Target, corrinoid adenosyltransferase: MRSIVYTRRGDKGETSLFGSRRVSKDSPRIEAYGSIDELNSCIGVAISFSTSEGVSTLLKKVQKLLFVAGADLATELAARGAGEKVPRIRKEDTRWLEKESDELLTKLPPLKNFILPGGGQSAANLQLARSVCRRAERRIVAVGRVEAINPELIPFINRLSTYLFNLARYSNFIEGRQEEAWKKD

Starting antibody Fv: VH: EVQLVQSGAEVKKPGESLKISCKGSGYTFTRYPIGWVRQMPGKGLEWMGYIYPNQSETRYSEKFKVQVTISADKSISTAYLQWSSLKASDTAMYYCARINHKDGLTWYMDVWGQGTLVTVSS VL: DIVMTQTPLSLSVTPGQPASISCRSSQSLGEYSLLVGLHWYLQKPGQSPQLLIYEFSKRASGVPDRFSGSGSGTDFTLKISRVEAEDVGVYYCMQEKKGPFTFGQGTKVEIK

Computed backbone of the complex, before any changes:
Amino acid sequence: MRSIVYTRRGDKGETSLFGSRRVSKDSPRIEAYGSIDELNSCIGVAISFSTSEGVSTLLKKVQKLLFVAGADLATELAARGAGEKVPRIRKEDTRWLEKESDELLTKLPPLKNFILPGGGQSAANLQLARSVCRRAERRIVAVGRVEAINPELIPFINRLSTYLFNLARYSNFIEGRQEEAWKKD
Amino acid sequence: EVQLVQSGAEVKKPGESLKISCKGSGYTFTRYPIGWVRQMPGKGLEWMGYIYPNQSETRYSEKFKVQVTISADKSISTAYLQWSSLKASDTAMYYCARINHKDGLTWYMDVWGQGTLVTVSS
Amino acid sequence: DIVMTQTPLSLSVTPGQPASISCRSSQSLGEYSLLVGLHWYLQKPGQSPQLLIYEFSKRASGVPDRFSGSGSGTDFTLKISRVEAEDVGVYYCMQEKKGPFTFGQGTKVEIK
């Protein structure tokens, strides 16, 4: 799914989901899918500002996993035909995020305070992506209240927000940018 | 070109304090962490910790975090390793090294200081 | 802590012959990472250590192409295709994937 393929069915406020069922564009599942798509675009912006080949490589893998998450969410668990073969988020995808986050934490000093989003351009956009990721999580939770979804989706998106936070911190750290701590007045 | 020059050898007694230095030149000092590595006589290399000079952010190996203080003065491109009270077991060669990350996710020490021999004896 | 185990600990080599040094980690260093945090350093007699190989297989600037690194997971190898007199010293592998960062015990290479 690297290119957008349109159909004329969307022109009437309906969209195709994997598994041959059609739903309204304002349904909880479509809201969640749209949030994952937005998150993927935010990560693309963060990549465009990154000066690190290693950071960009990891973020591109995150983008591939977000395509999987989007397809997974868009496809009912009982789907048949082509929908049965849609890739789904697996527990090892979440473990990969945990492992990568732990590696970053090895190289970061302990954080004692909340920090304000900001710093260099890559870090600031990663914090924006983190905020979008947290909204996507809430949307996925809402779908899970009314439909069965892959139970690995919520742990995955939750861990991704932590990963993006730590990666933003790391980007500031290696670029020599100051992180601003939140202060009470 | 890119160089790390350490302060000279030290002979101290147990209980004394000591601060050794590592001065960077030929590069932007605040862009790269400085790591410290210990080599005890006849032994291998041990990671001690690092400092990122821009914000004086530090992280210590657990073994060393109460034994030494790592600091920097970015205005003179210098990192420091300091003991408040030396022990005979602190006798070792101490290296500083620039940590290259190429703005990436791996850390490797691409430039090393010449070493500072610290001898602690009664 | 990740323990790094080098074998052999000592190696005596006829000039012009190949040499191989093994480094094994107690945990995987690269299974889910695109960049492996395993590096090799050489400490020549009386000198400070110098970077030899970074990211398990990439030669540092100025390092001759007779040096090569390979491996994956827990098992890594440094090879010298033709040992020269200037290659004597102690070779260390080092992991920086998980803190504390740790070195192998070192492999002393001598010319016989």

The site is largely helical. In the starting complex, heavy Trp107 lies against target Lys107 and Phe173 and hydrogen-bonds to target Tyr170. CDR-H2 forms hydrogen bonds with the target backbone around Thr106 and Gly176, while light Glu96 makes a salt bridge with target Lys107.

Residues are numbered sequentially along each chain, not by an antibody scheme. All structures, and all gains, losses and ties, are computed rather than measured.

## Round 1: light V36N

Light Val36, in CDR-L1, has no stable contact with the target. The V36N form is predicted to perform better than the starting design and becomes the parent sequence.

Asn36 makes no stable contact either. Elsewhere, the light Glu96 backbone gains a hydrogen bond to target Lys107 and light Lys98 meets target Glu103, while CDR-H2 loses some contact with target Ile174 and Gly176. The benefit is probably indirect, perhaps through loop conformation.

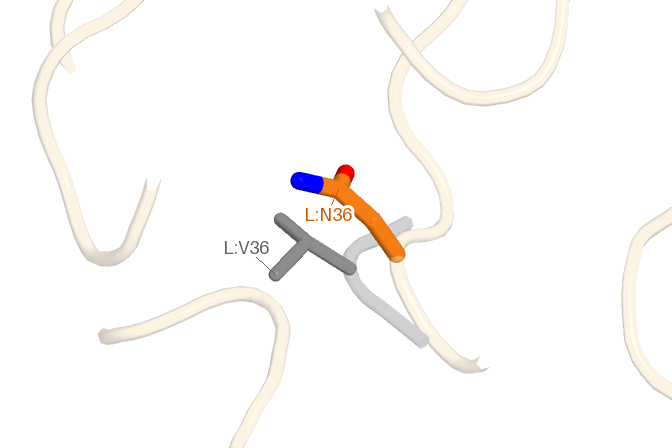
Light V36N, old side chain gray and new orange, with no target residue (blue in other close-ups) near enough to draw. In every panel, a dashed line is a polar contact in that particular model; the description keeps to bonds found in a majority of the models.

## Round 2: light Y32F

In the parent sequence, light Tyr32 of CDR-L1 only grazes target Lys61. The Y32F variant is expected to keep about the same affinity and is not carried forward.

Phe32 rests against target Trp96, and heavy Pro33 meets target Phe173. The hydroxyl appears dispensable, but the added packing brings no clear advantage.

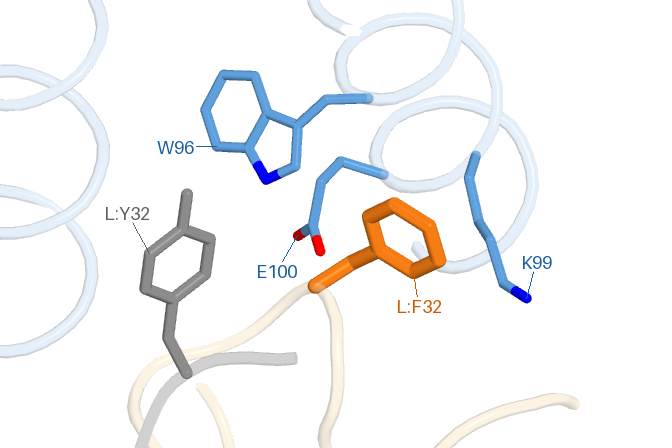
Light Y32F near target Trp96, Lys99 and Glu100, with the old binder laid onto the new pose.

## Round 3: light F101Y

Light Phe101, in CDR-L3, lies against target Lys107. F101Y greatly weakens the predicted interaction, and the parent sequence stands.

Tyr101 only brushes target Thr106 and Lys107. Light Glu96 loses its backbone hydrogen bond, and light Lys98 parts from target Glu103 and Thr106. The extra hydroxyl may fit poorly and unsettle the loop.

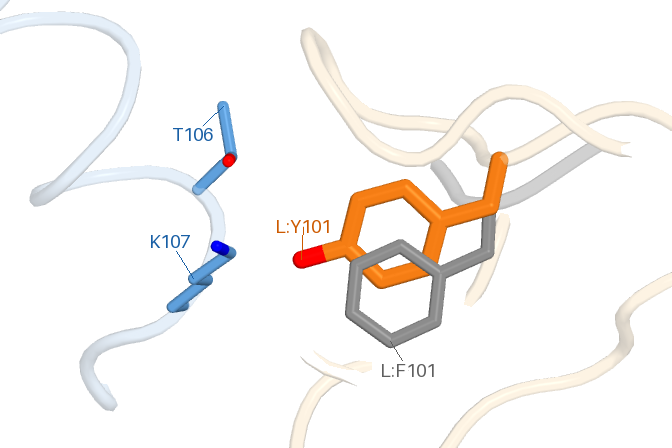
Light F101Y beside target Thr106 and Lys107.

## Round 4: heavy W107D

Heavy Trp107, in CDR-H3, contacts target Lys107, Tyr170 and Phe173, with a hydrogen bond to the tyrosine. The computed effect of W107D is strongly unfavorable, and the mutation is dropped.

The variant cannot be placed reliably on the target. A small, charged aspartate presumably cannot replace the broad indole surface that covers aromatic rings and the hydrocarbon stem of a lysine.

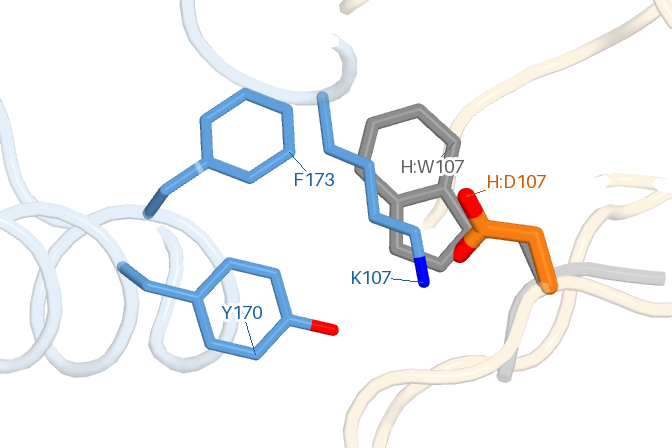
Heavy W107D with target Lys107, Tyr170 and Phe173.

## Round 5: heavy T106N

Heavy Thr106, in CDR-H3, makes glancing contact with target Tyr170. Against the target, the T106N form is predicted to perform on a par with the parent sequence, which is retained.

Asn106 has no persistent partner, and heavy Leu105 loses contact with target Val55. The threonine side chain seems to contribute little directly.

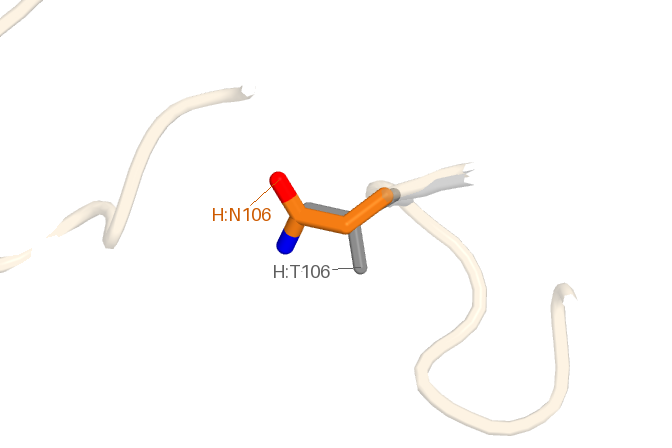
Heavy T106N, with no target residue close enough to draw.

## Round 6: heavy R59M

Heavy Arg59, in CDR-H2, hydrogen-bonds to the backbone of target Leu105 and Leu108 and leans on target Thr106. The R59M variant is expected to roughly match the affinity of the parent sequence and is not adopted.

Met59 merely skims target Thr106, Leu108 and Pro109. The lost hydrogen bonds may be worth little on balance, as is common where water competes for the same groups.

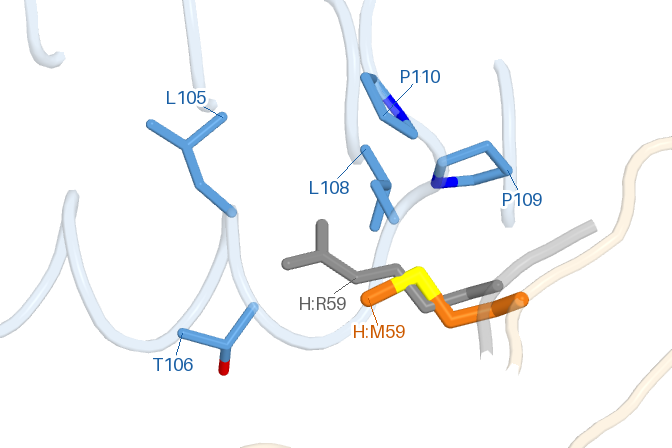
Heavy R59M near target Leu105, Thr106, Leu108 and Pro109.

## Round 7: heavy Q55H + light F101Y

Heavy Gln55, in CDR-H2, rests on target Gln178, and light Phe101 on target Lys107. Together, Q55H + F101Y sharply weaken the modelled interaction, and neither is kept.

No dependable pose emerges, so the new contacts are unknown. Light F101Y is damaging alone and could account for the loss, which leaves the effect of the histidine unresolved.

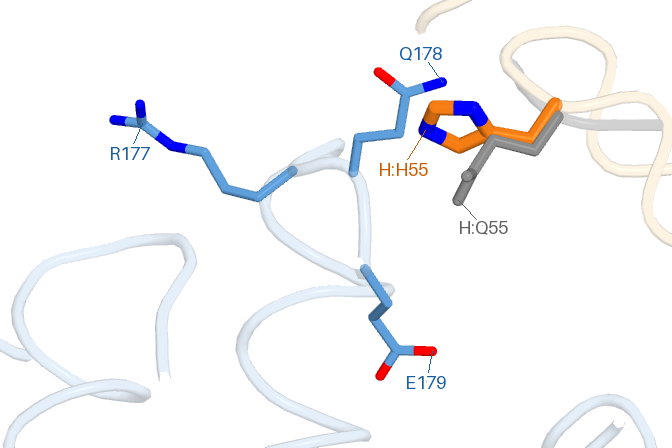
Heavy Q55H near target Arg177, Gln178 and Glu179, with the variant laid onto the earlier design's pose.

## Round 8: heavy N54L + Q55Y

In CDR-H2, heavy Asn54 lightly touches target Gly176, and heavy Gln55 contacts target Gln178. The prediction for N54L + Q55Y is unfavorable, so the parent sequence stays.

Leu54 remains marginal, while Tyr55 reaches both target Phe173 and Gln178. Heavy Tyr50 loses its contact with that phenylalanine, heavy Leu105 trades target Gly54 for Tyr170, light Tyr32 meets target Trp96, and light Glu96 loses its backbone hydrogen bond. The added bulk may displace useful contacts, though neither mutation can be blamed alone.

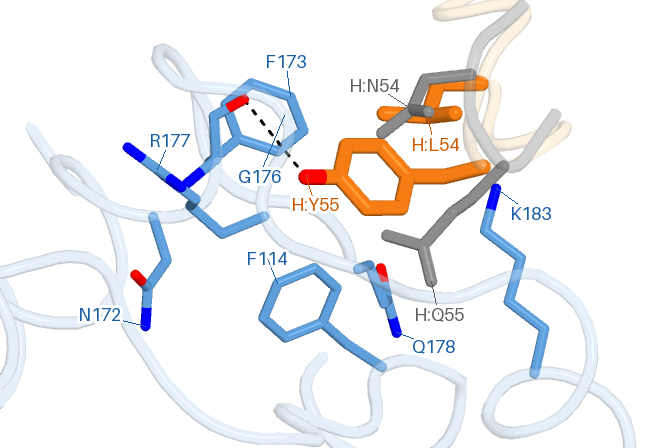
Heavy N54L + Q55Y with target residues including Phe173, Gly176, Arg177 and Gln178.

## Round 9: heavy H101I

Heavy His101, in CDR-H3, sits against target Ile174. The H101I form is predicted to outperform the parent sequence and replaces it, carrying light V36N along.

Ile101 contacts the same residue, and an aliphatic side chain plausibly suits that nonpolar partner better than a polar imidazole does. The gain comes even though heavy Asp103 approaches the like-charged target Glu53 and heavy Leu105 leaves target Val55.

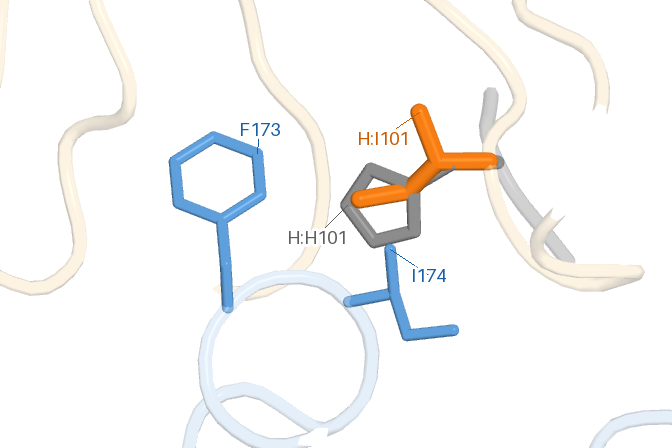
Heavy H101I beside target Phe173 and Ile174.

## Round 10: heavy Y50V + Q55S

Heavy Tyr50, in CDR-H2, hydrogen-bonds to the backbone of target Lys107 and lies against target Phe173; heavy Gln55 contacts target Gln178. The Y50V + Q55S variant is expected to lose much affinity and is set aside.

Val50 has no lasting contact, and Ser55 just reaches target Pro109. The pose shifts, with heavy Tyr52 moving its hydrogen bond from the backbone of target Phe173 to that of target Lys107. Shortening both side chains probably removes support for the loop, but their shares cannot be separated.

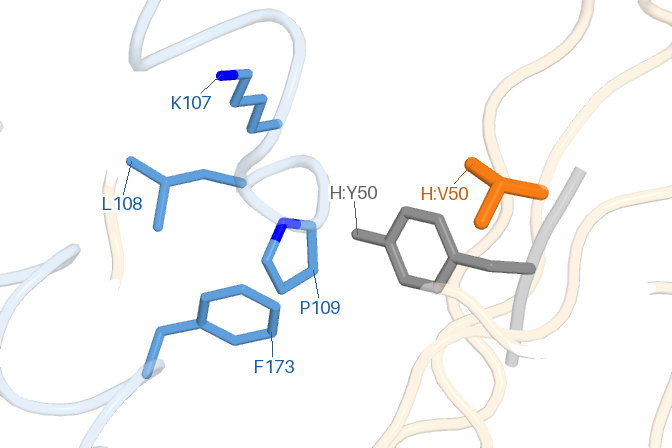
Heavy Y50V with target Lys107, Leu108, Pro109 and Phe173.

## Round 11: heavy K102Q

Heavy Lys102, in CDR-H3, has no consistent target partner. K102Q leaves the predicted interaction essentially alone, and the parent sequence is unchanged.

Gln102 finds no partner either, although light Leu34 gains contact with target Leu58. The positive charge appears unimportant in this pose.

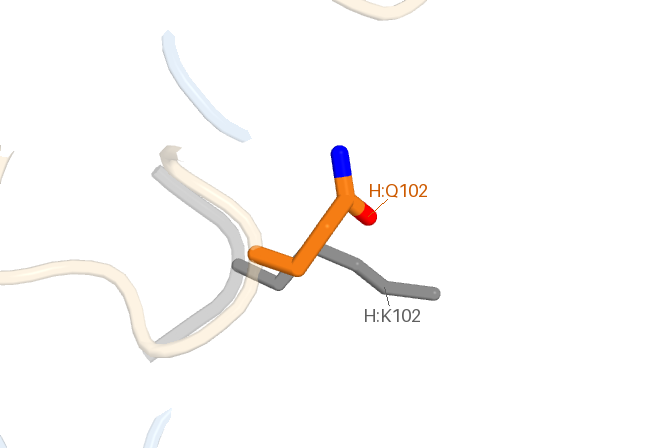
Heavy K102Q, with no target residue near enough to show.

## Round 12: heavy T58A + W107S

Heavy Thr58, in CDR-H2, grazes target Pro109 and Pro110. Heavy Trp107 covers target Lys107 and Phe173 and hydrogen-bonds to target Tyr170. T58A + W107S is computed to be highly unfavorable and is discarded.

The variant has no trustworthy placement. Loss of the indole is the likelier cause, given round 4, but T58A is not tested separately.

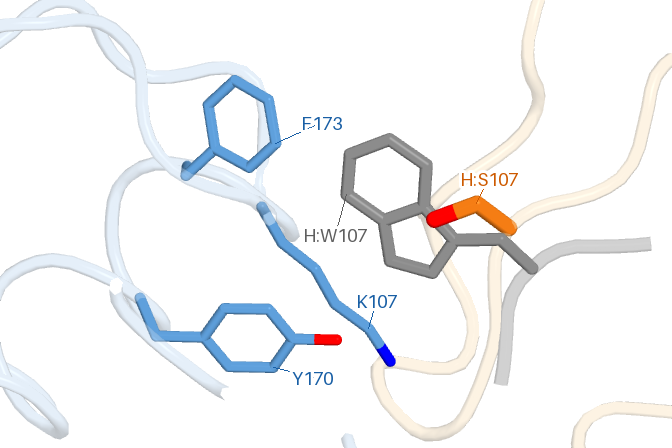
Heavy W107S with target Lys107, Tyr170 and Phe173.

## Round 13: heavy L105V + light P100L

Heavy Leu105, in CDR-H3, contacts target Gly54 and Leu58, and its backbone hydrogen-bonds to target Lys107. Light Pro100, in CDR-L3, has no stable contact. Against the target, the L105V + P100L form is predicted to perform better, and it becomes the parent sequence.

Val105 fits against target Gly54, Thr57 and Leu58, while Leu100 makes no steady contact. In a shifted pose, heavy Tyr52 gains hydrogen bonds to the backbone of target Ile174 and Gly176, as does heavy Arg59 to that of target Thr106. Heavy Tyr50 loses its hold on target Lys107 and Phe173. The shorter valine may seat better on the helix, or removing proline may relax CDR-L3; neither effect is isolated.

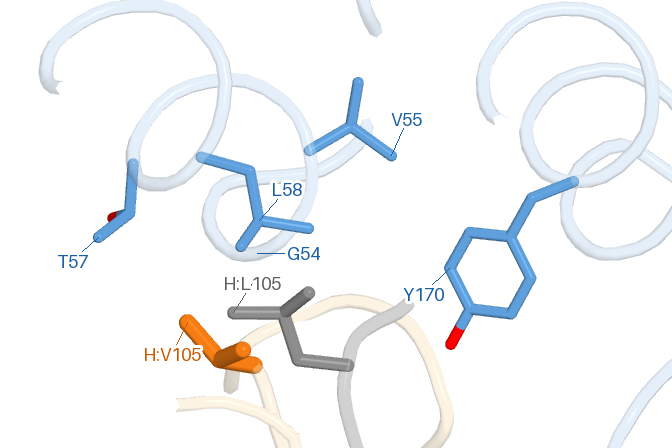
Heavy L105V among target Gly54, Val55, Thr57, Leu58 and Tyr170.

## Round 14: heavy N54S

Heavy Asn54 now lies against target Gly176. The N54S variant is expected to keep about the affinity of the parent sequence, which stays in place.

Ser54 preserves that contact and adds a hydrogen bond from its backbone to target Gln178. Heavy Gln55 exchanges target Gln178 for Phe173 and the Arg177 backbone, while light Lys98 leaves target Glu103. Gains and losses seem to cancel.

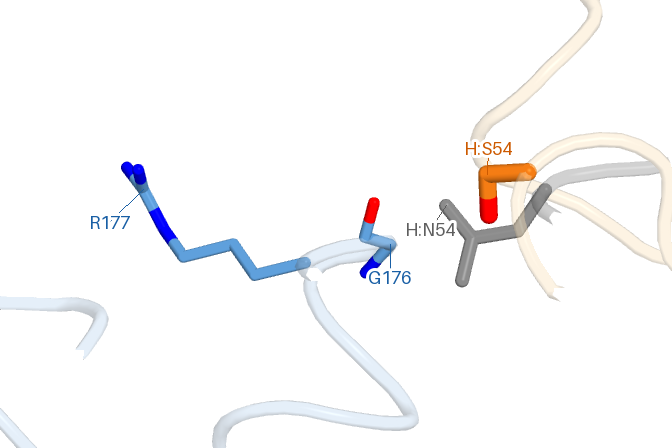
Heavy N54S beside target Gly176 and Arg177.

## The resulting design

The best design comes from round 13 and carries heavy H101I + L105V and light V36N + P100L. It is predicted to be far better than the start, with a confidently modelled interface.

Its sequence: VH: EVQLVQSGAEVKKPGESLKISCKGSGYTFTRYPIGWVRQMPGKGLEWMGYIYPNQSETRYSEKFKVQVTISADKSISTAYLQWSSLKASDTAMYYCARINIKDGVTWYMDVWGQGTLVTVSS VL: DIVMTQTPLSLSVTPGQPASISCRSSQSLGEYSLLNGLHWYLQKPGQSPQLLIYEFSKRASGVPDRFSGSGSGTDFTLKISRVEAEDVGVYYCMQEKKGLFTFGQGTKVEIK

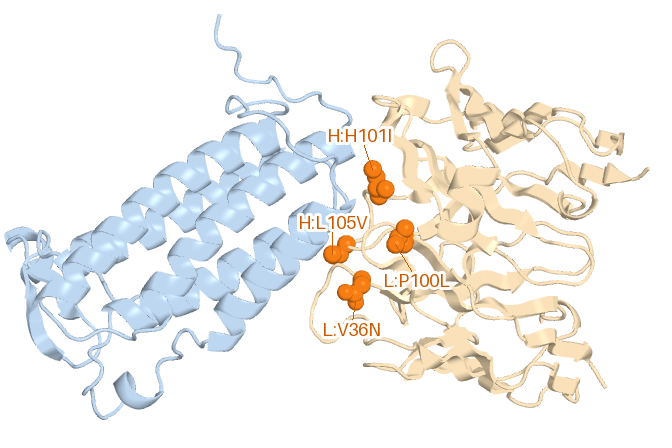
The final complex, target pale blue and binder pale orange, with side chains that differ from the start as orange spheres.

The predictions favor a nonpolar CDR-H3 core: tryptophan at heavy 107 against target Lys107, Tyr170 and Phe173, isoleucine at heavy 101 against target Ile174, and an aliphatic residue at heavy 105 against target Gly54 and Leu58. Around this core, heavy Tyr52 hydrogen-bonds to the target backbone, light Glu96 pairs with target Lys107, and light Leu34 and Leu35 cover target Leu58 and Leu104, although none of these positions is tested by mutation. Asparagine at light 36 is favored without direct contact, while leucine at light 100 is supported only alongside heavy Val105.

The predictions disfavor small polar replacements for heavy Trp107, tyrosine in place of light Phe101, and the paired changes that shorten heavy 50 and 55 or add bulk at heavy 54 and 55. The single mutations tried at light 32 and heavy 54, 59, 102 and 106 make little predicted difference, even when they add contacts.